The target is a toxin from Slackia, or possibly one domain of it.

Target sequence: MAKHKDKGRFRLIRGEKIPNEYLEDSKIRFEYDPRKSNQDMEKHGIDFEEAQALWGDPRKLEMHSEYKGEYRFAVIGNLSDGLWVAIATYRGEIVRIISVRKAARKEVAFYDREIYRIGI

Starting minibinder: MEEEFLELNREESAEAGIEERTLRRVIRSVASVVGEYPDLSEEVRREVVQRGIDVAWMLFIMGVRDAEELAEIAAEFARKRLEEERRQ

In silico complex, binder last:
Amino acid sequence: MAKHKDKGRFRLIRGEKIPNEYLEDSKIRFEYDPRKSNQDMEKHGIDFEEAQALWGDPRKLEMHSEYKGEYRFAVIGNLSDGLWVAIATYRGEIVRIISVRKAARKEVAFYDREIYRIGI
Amino acid sequence: MEEEFLELNREESAEAGIEERTLRRVIRSVASVVGEYPDLSEEVRREVVQRGIDVAWMLFIMGVRDAEELAEIAAEFARKRLEEERRQ
Repeated sequence: MAKHKDKGRFRLIRGEKIPNEYLEDSKIRFEYDPRKSNQDMEKHGIDFEEAQALWGDPRKLEMHSEYKGEYRFAVIGNLSDGLWVAIATYRGEIVRIISVRKAARKEVAFYDREIYRIGI
Repeated sequence: MEEEFLELNREESAEAGIEERTLRRVIRSVASVVGEYPDLSEEVRREVVQRGIDVAWMLFIMGVRDAEELAEIAAEFARKRLEEERRQ
């Protein structure tokens, strides 16, 4: 049936609206290693508190993967100074941010193709 | 086709830490799937090869390191995209 899809090991979720429960109360809860956040702040100029804004970007691209029983995803989205990538996982309902950096050239190109539907 | 896409992606893949043999494995797997769709234009087929390579890149930055798994997932993505293109 067309409405029943096989579970893929790689899934793309484009910047559609967050489900109504998120819009109503902004319940996304985050955690992270403060040392890693400070390291990324020193290297890239953004800490994991500021990176949480990526989840509010209506044009974000989420990429989800499960590998060897470990679930990880990446969020590519817009912040004030360009496109950024956050790597994250889930701890129950909590989003754990693992790393954040500016998007590399190849990642920008991938984002542009998927979000603006340029080519295939 | 394989050598062309290897050349196009070699430098950036190496900078990311993706071994050349892993990149070749991915390209071969995606190209094999693309070859099953001779009814689609060369332009579409070539674009899907690159999109499969891009998926492998994204998996790699998310932590997937096994070359067989990168290639299989990239090929799986490519087949889904080719089926979408075949329908319109």

All structures and binding outcomes here are computed predictions, and none has been measured.

## Mutant 1: M58F+M62L

When M58F+M62L is introduced into the starting design, our first parent, predicted binding declines. On binder helix 3, Phe58 keeps the target's Met63, Glu107 and Phe110 but trades Phe10 for Ile76. Leu62 gives up target Phe10, Met63 and Ser65 for Arg72 and Ile87. Both positions thus leave Phe10, which may be the cost, though neither change can be blamed alone. The parent stays.

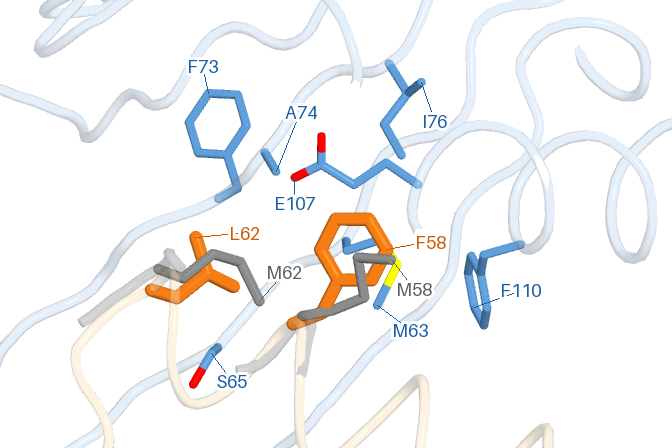
M58F and M62L near target Met63, Phe73, Ile76 and Phe110, with old side chains in gray, new ones in orange and target residues in blue. Only one of the repeated predictions is pictured each time, with dashes for its possible hydrogen bonds; the text goes by what most predictions agree on, which may be fewer bonds.

## Mutant 2: L59A+I73F

In the L59A+I73F mutant, the binder's modelled hold on the target is weaker. Leu59 in helix 3 rests against target Phe10, which alanine no longer reaches. In helix 4, the binder's new Phe73 meets target Arg9 and Phe10 just as isoleucine does. The lost hydrophobic contact at 59 is a plausible cause, and both changes are dropped.

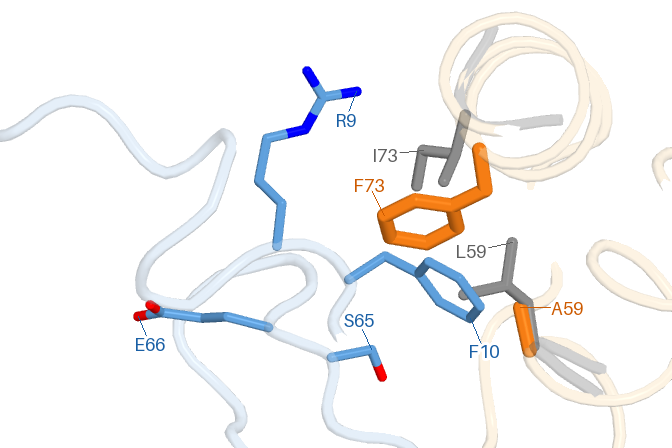
L59A and I73F beside target Arg9, Phe10, Ser65 and Glu66.

## Mutant 3: V44T+L59M

With V44T+L59M, interaction with the target is expected to be strongly disfavoured. Both sites are in helix 3. The more polar Thr44 loses valine's contact with target Ile120, while the longer Met59 moves from target Phe10 to Ser65. Binder Arg81 also loses its salt bridge to target Glu114, suggesting a disturbance beyond the changed sites. Neither change is kept.

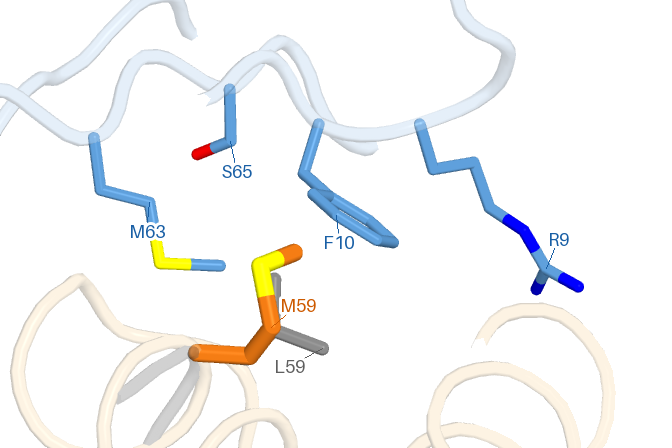
L59M among target Arg9, Phe10, Met63 and Ser65.

## Mutant 4: E47Q+D66Q

The computed outcome of E47Q+D66Q is a complex of about the same stability, so the parent stands. Gln47 in helix 3 preserves the hydrogen bond to the backbone of target Ile120, which needs no charge. In the binder's loop, Gln66 lets go of target Tyr67. A new salt bridge from binder Lys80 to target Asp6 may compensate.

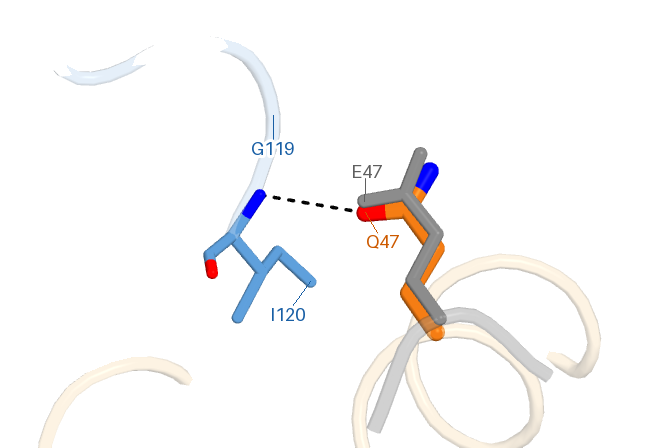
E47Q beside target Gly119 and Ile120.

## Mutant 5: R51W+R81N

R51W+R81N is predicted to make a looser binder than the parent. The two arginines, on helices 3 and 4, each form a salt bridge with target Glu114. Trp51 offers a hydrogen bond instead and adds contact with target Phe110, but Asn81 only grazes target Ile120. Removing both charges may outweigh the new aromatic packing, and the pair is set aside.

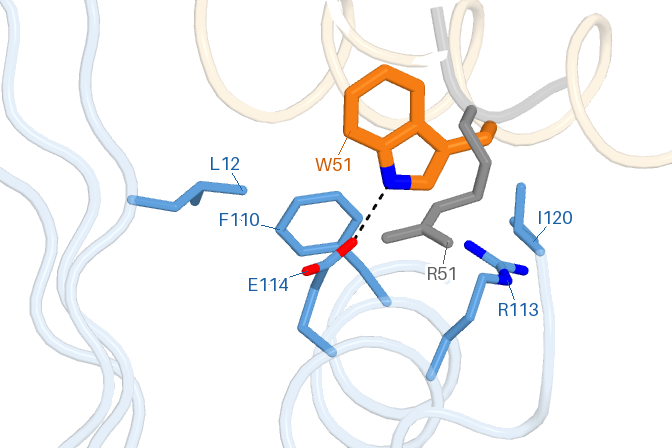
R51W with target Leu12, Phe110, Arg113, Glu114 and Ile120.

## Mutant 6: M58H+R81W

When M58H+R81W enters the parent, predicted binding falls sharply, and the mutant is discarded. It cannot be placed reliably on the target, so only the old contacts offer clues. Polar histidine may sit poorly where Met58 meets target Phe10, Met63 and Phe110, and tryptophan cannot replace Arg81's salt bridge to target Glu114.

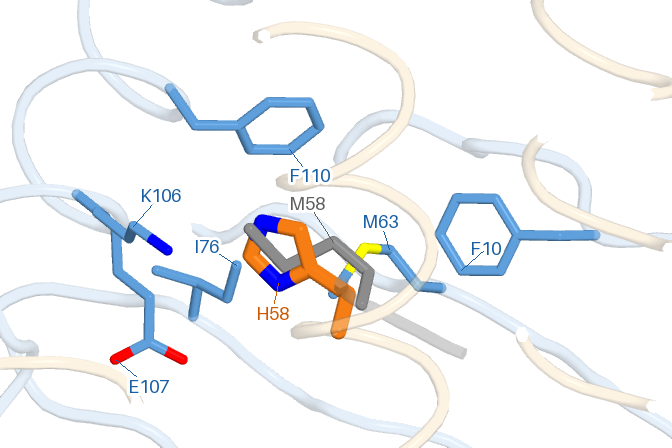
M58H with target Phe10, Met63, Glu107 and Phe110.

## Mutant 7: V64M+E76T

In the V64M+E76T mutant, the predicted grip on the target weakens. The loop's compact Val64 sits against target Tyr67, which methionine merely brushes. Thr76 in helix 4 loses a marginal approach to target Gly8 and Arg9. Binder Met62 and Phe77 also come away from target Phe10, so the cost may be spread across the interface. The parent is retained.

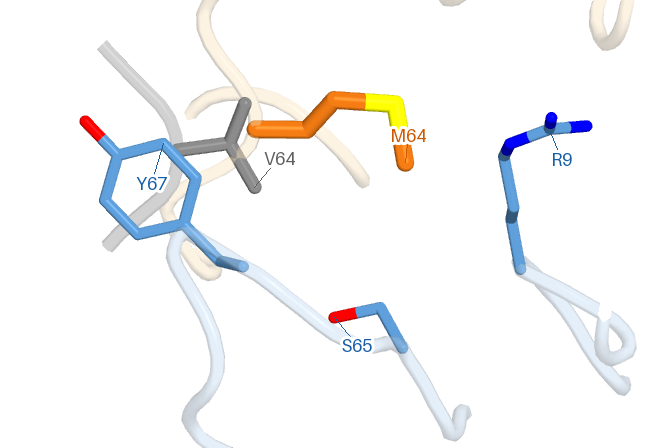
V64M near target Arg9, Ser65 and Tyr67.

## Mutant 8: Q50L+F77M

With Q50L+F77M, binding is expected to be disfavoured, and neither change goes forward. Gln50 in helix 3 has only a faint contact with target Lys106, which leucine loses. Phe77 in helix 4 spans target Phe10 and Leu12, whereas methionine holds only Phe10. A broad ring probably covers this hydrophobic patch better than a flexible chain.

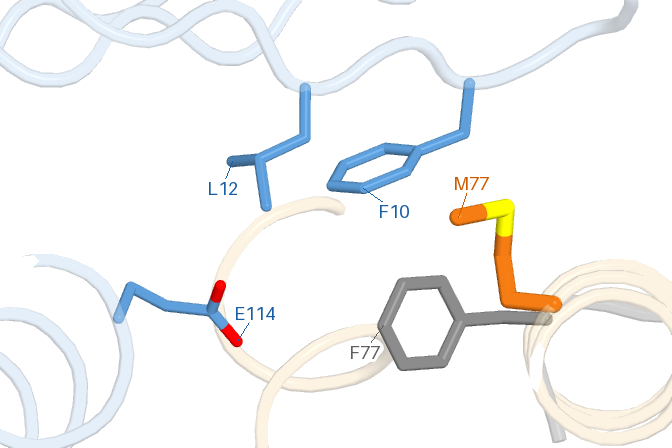
F77M with target Phe10, Leu12 and Glu114.

## Mutant 9: M58F+L59W

The modelled outcome of M58F+L59W is a greatly destabilized complex, so the parent remains. These helix 3 neighbours both lie against target Phe10 in the parent. Two larger rings could crowd that surface, but the mutant's placement is too uncertain to show whether they do.

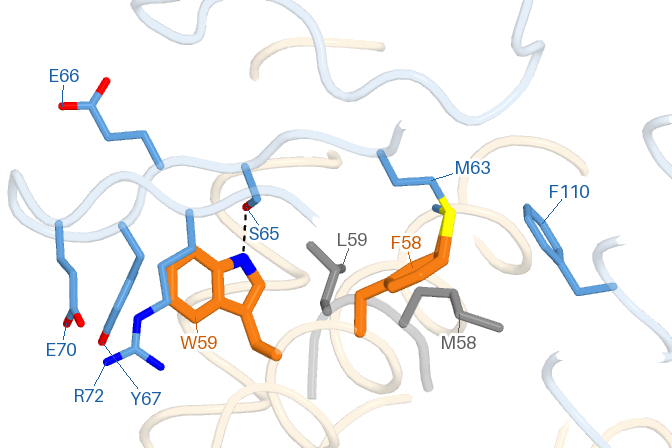
M58F and L59W with target Met63, Ser65, Tyr67 and Phe110.

## Mutant 10: E47D+E72Q

E47D+E72Q is predicted to loosen binding relative to the parent. Asp47 in helix 3 loses the hydrogen bond to the backbone of target Ile120, presumably because it is shorter. Neutral Gln72 in helix 4 gives up the salt bridge to target Arg9. Either loss could matter, and both changes are left behind.

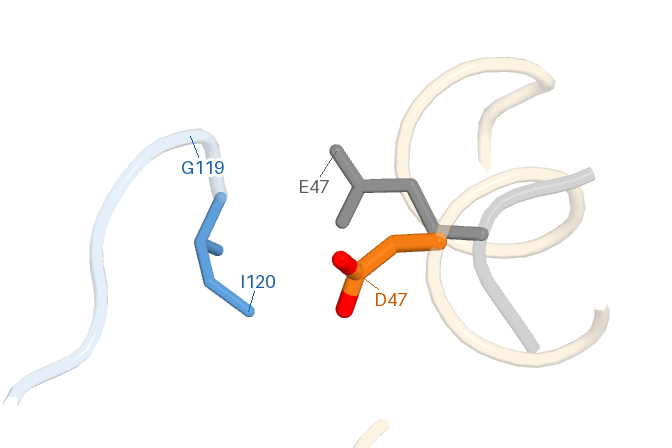
E47D beside target Gly119 and Ile120.

## Mutant 11: R51F+M62L

When R51F+M62L is introduced, predicted binding improves, and this mutant becomes the parent. Phe51 exchanges arginine's salt bridge and its contacts with target Arg113 and Ile120 for packing against Leu12, Phe110 and Glu114. Further along helix 3, Leu62 leaves target Phe10, keeps Met63, Ser65, Phe73 and Ala74, and adds Arg72 and Ile87.

The binder shifts, with its Val44 and Glu47 leaving target Ile120, and seems to settle more snugly against the hydrophobic residues of the target's strands. M62L also appears in the weaker mutant 1, so either Phe51 drives the gain or leucine's value depends on its neighbours.

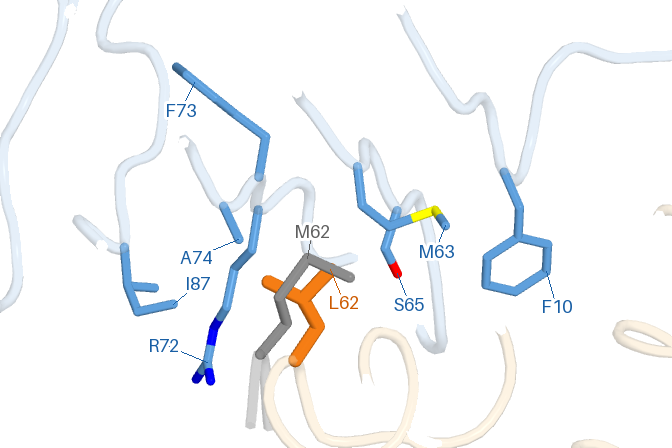
M62L among target Phe10, Met63, Ser65, Arg72, Phe73, Ala74 and Ile87.

## Mutant 12: E47Q+W57Y

In the E47Q+W57Y mutant, the computed hold on the target is stronger, and both changes join the parent. Tyr57 in helix 3 lies against target Lys106 and Glu107 as tryptophan does, but without the hydrogen bond. Gln47 only skims target Ile120, much as glutamate skims Arg117. Meanwhile Glu11, Glu12 and Glu15 of binder helix 1 engage target Arg105. The smaller ring may let that helix approach, though W57Y is not tested alone.

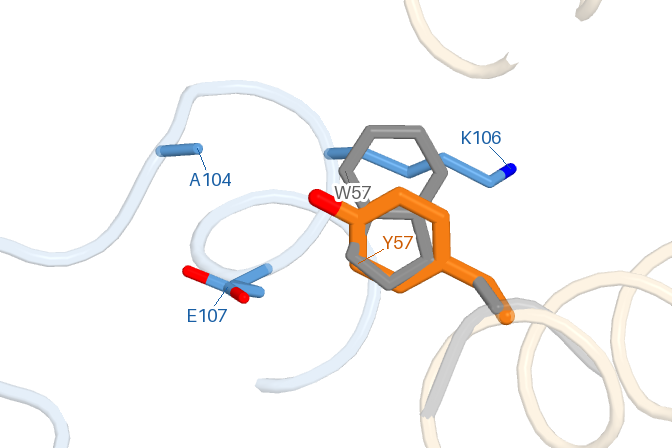
W57Y beside target Ala104, Lys106 and Glu107.

## Mutant 13: Q50H+L62A

With Q50H+L62A, the interaction is predicted to be disfavoured. Alanine hardly reaches the hollow that Leu62 occupies among target Met63, Ala74 and Ile87, and His50 retains little of glutamine's contact with target Arg113. The emptied hollow seems the likelier cost. The parent is unchanged.

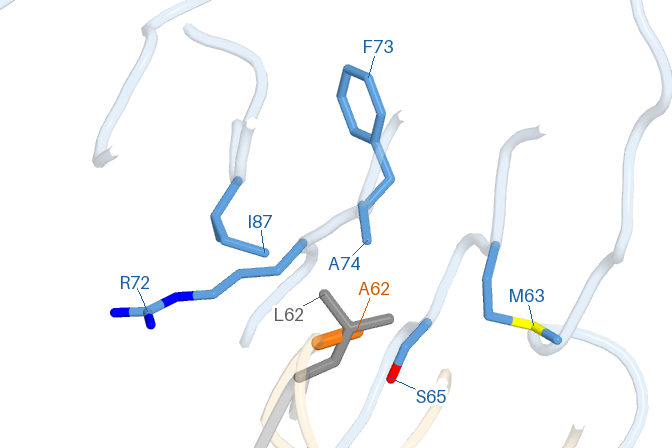
L62A among target Met63, Arg72, Ala74 and Ile87.

## Mutant 14: F51A+L59F

The predicted outcome of F51A+L59F is a far less stable complex, and the pair is rejected. Ala51 forfeits the ring's contacts with target Leu12, Phe110 and Glu114. Phe59 keeps target Phe10 and Met63 and adds Ser65, yet binder helix 1 releases target Arg105. A gap at one site and extra bulk at the other may together unseat helix 3.

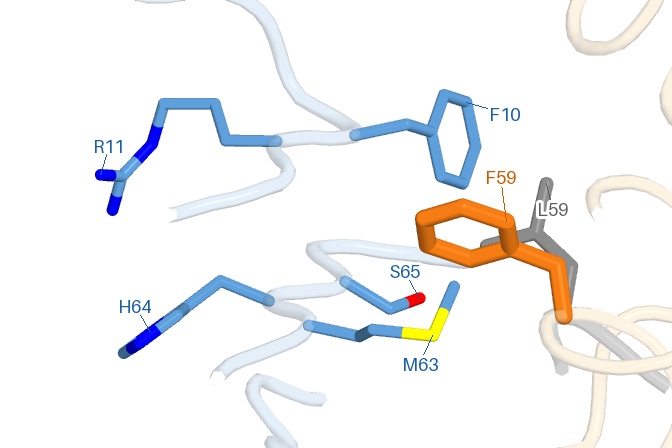
L59F near target Phe10, Met63 and Ser65.

## Mutant 15: E11A+Y57H

E11A+Y57H is expected to bind about as tightly as the parent, which stays. Ala11 in helix 1 loses the salt bridge to target Arg105. His57 keeps a ring against target Lys106 and Glu107 and adds a hydrogen bond to the latter. The effects may cancel, or both may simply be small.

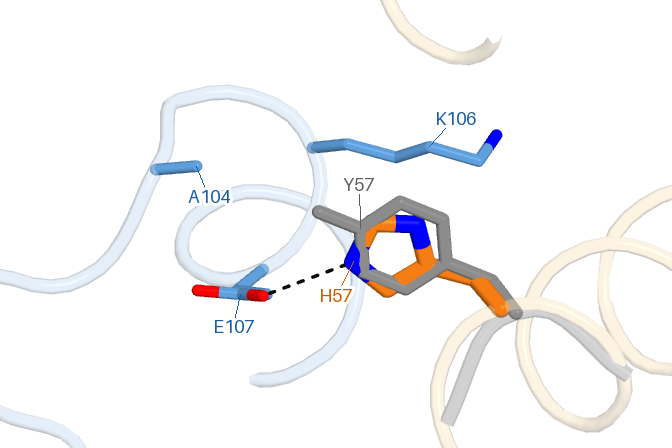
Y57H beside target Ala104, Lys106 and Glu107.

## Mutant 16: E15A+R46K

When E15A+R46K is introduced, modelled binding holds roughly steady, and neither change is adopted. Ala15 removes a helix 1 salt bridge to target Arg105, while position 46 in helix 3 makes no lasting contact with either side chain. This bridge appears dispensable, perhaps because neighbouring glutamates remain.

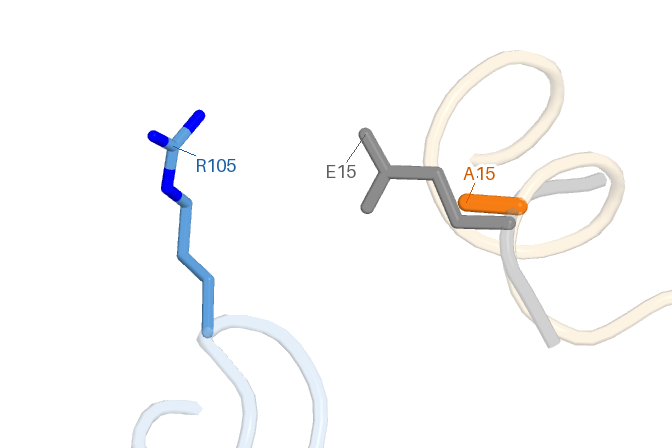
E15A beside target Arg105.

## Mutant 17: F51M+Y57A

In the F51M+Y57A mutant, the predicted hold is much weaker, and the parent is kept. Met51 loses target Leu12 and Phe110, and Ala57 loses target Lys106 and Glu107. The binder repositions, and its helix 1 parts from target Arg105. The two rings probably help seat helix 3, although their shares cannot be separated here.

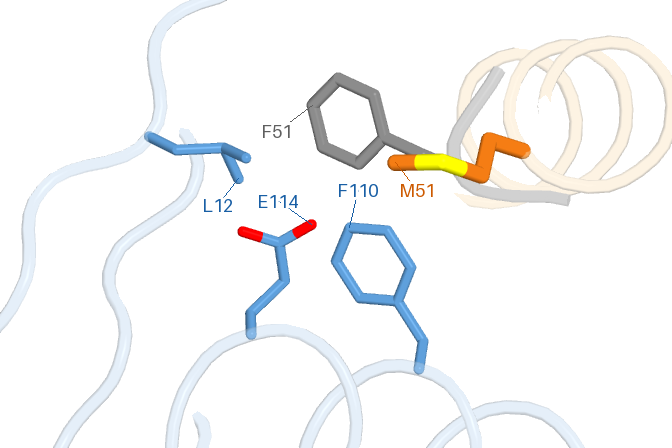
F51M with target Leu12, Phe110 and Glu114.

## Mutant 18: E11Q+R46W

With E11Q+R46W, the interaction is expected to be essentially unaffected, so the parent stands. Gln11 gives up the salt bridge to target Arg105, and Trp46, like arginine, finds no consistent partner. Again, a single charge pair on helix 1 seems to contribute little.

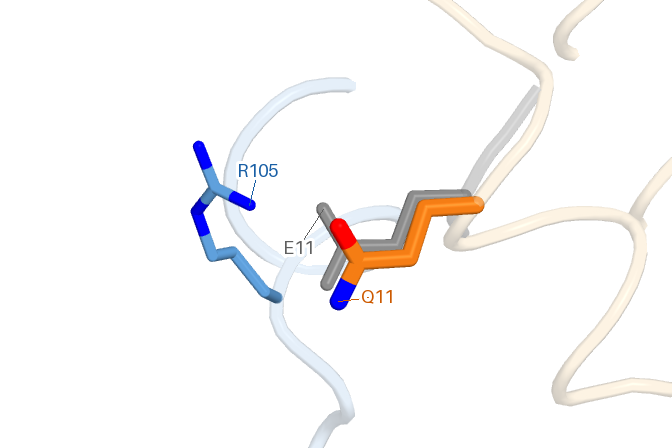
E11Q beside target Arg105.

## The final design

The best design is mutant 12, which carries E47Q+R51F+W57Y+M62L relative to the start. It is predicted to bind far better than the starting design, and its interface is modelled with confidence.

Final sequence: MEEEFLELNREESAEAGIEERTLRRVIRSVASVVGEYPDLSEEVRRQVVQFGIDVAYMLFILGVRDAEELAEIAAEFARKRLEEERRQ

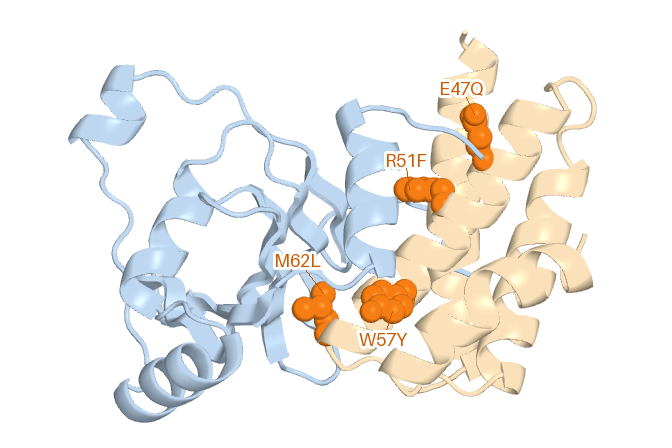
The whole final complex, with the target in pale blue, the binder in pale orange and the side chains that differ from the start as orange spheres.

## What this target wants

Every mutant pairs two changes, so preferences at single positions are inferences. The predictions favour a hydrophobic face on binder helix 3. It has phenylalanine at 51 against target Leu12 and Phe110, methionine at 58 against Met63, Ile76 and Phe110, leucine at 59 against Phe10 and Met63, and leucine at 62 reaching Ala74 and Ile87. Position 57 suits a modest ring, tyrosine or perhaps histidine, across target Lys106 and Glu107.

Around that core, the predictions favour keeping binder Val64 against target Tyr67, Phe77 against target Phe10, and Arg81 paired with target Glu114. Acidic residues on helix 1 complement target Arg105, though Glu11 or Glu15 can each be spared, and binder position 46 is tolerant.

The changes to avoid are those found in mutants with weaker predicted binding: alanine at 51, 57, 59 or 62, rings at 58 or 59, methionine at 51, 59, 64 or 77, and loss of the positive charge at 81.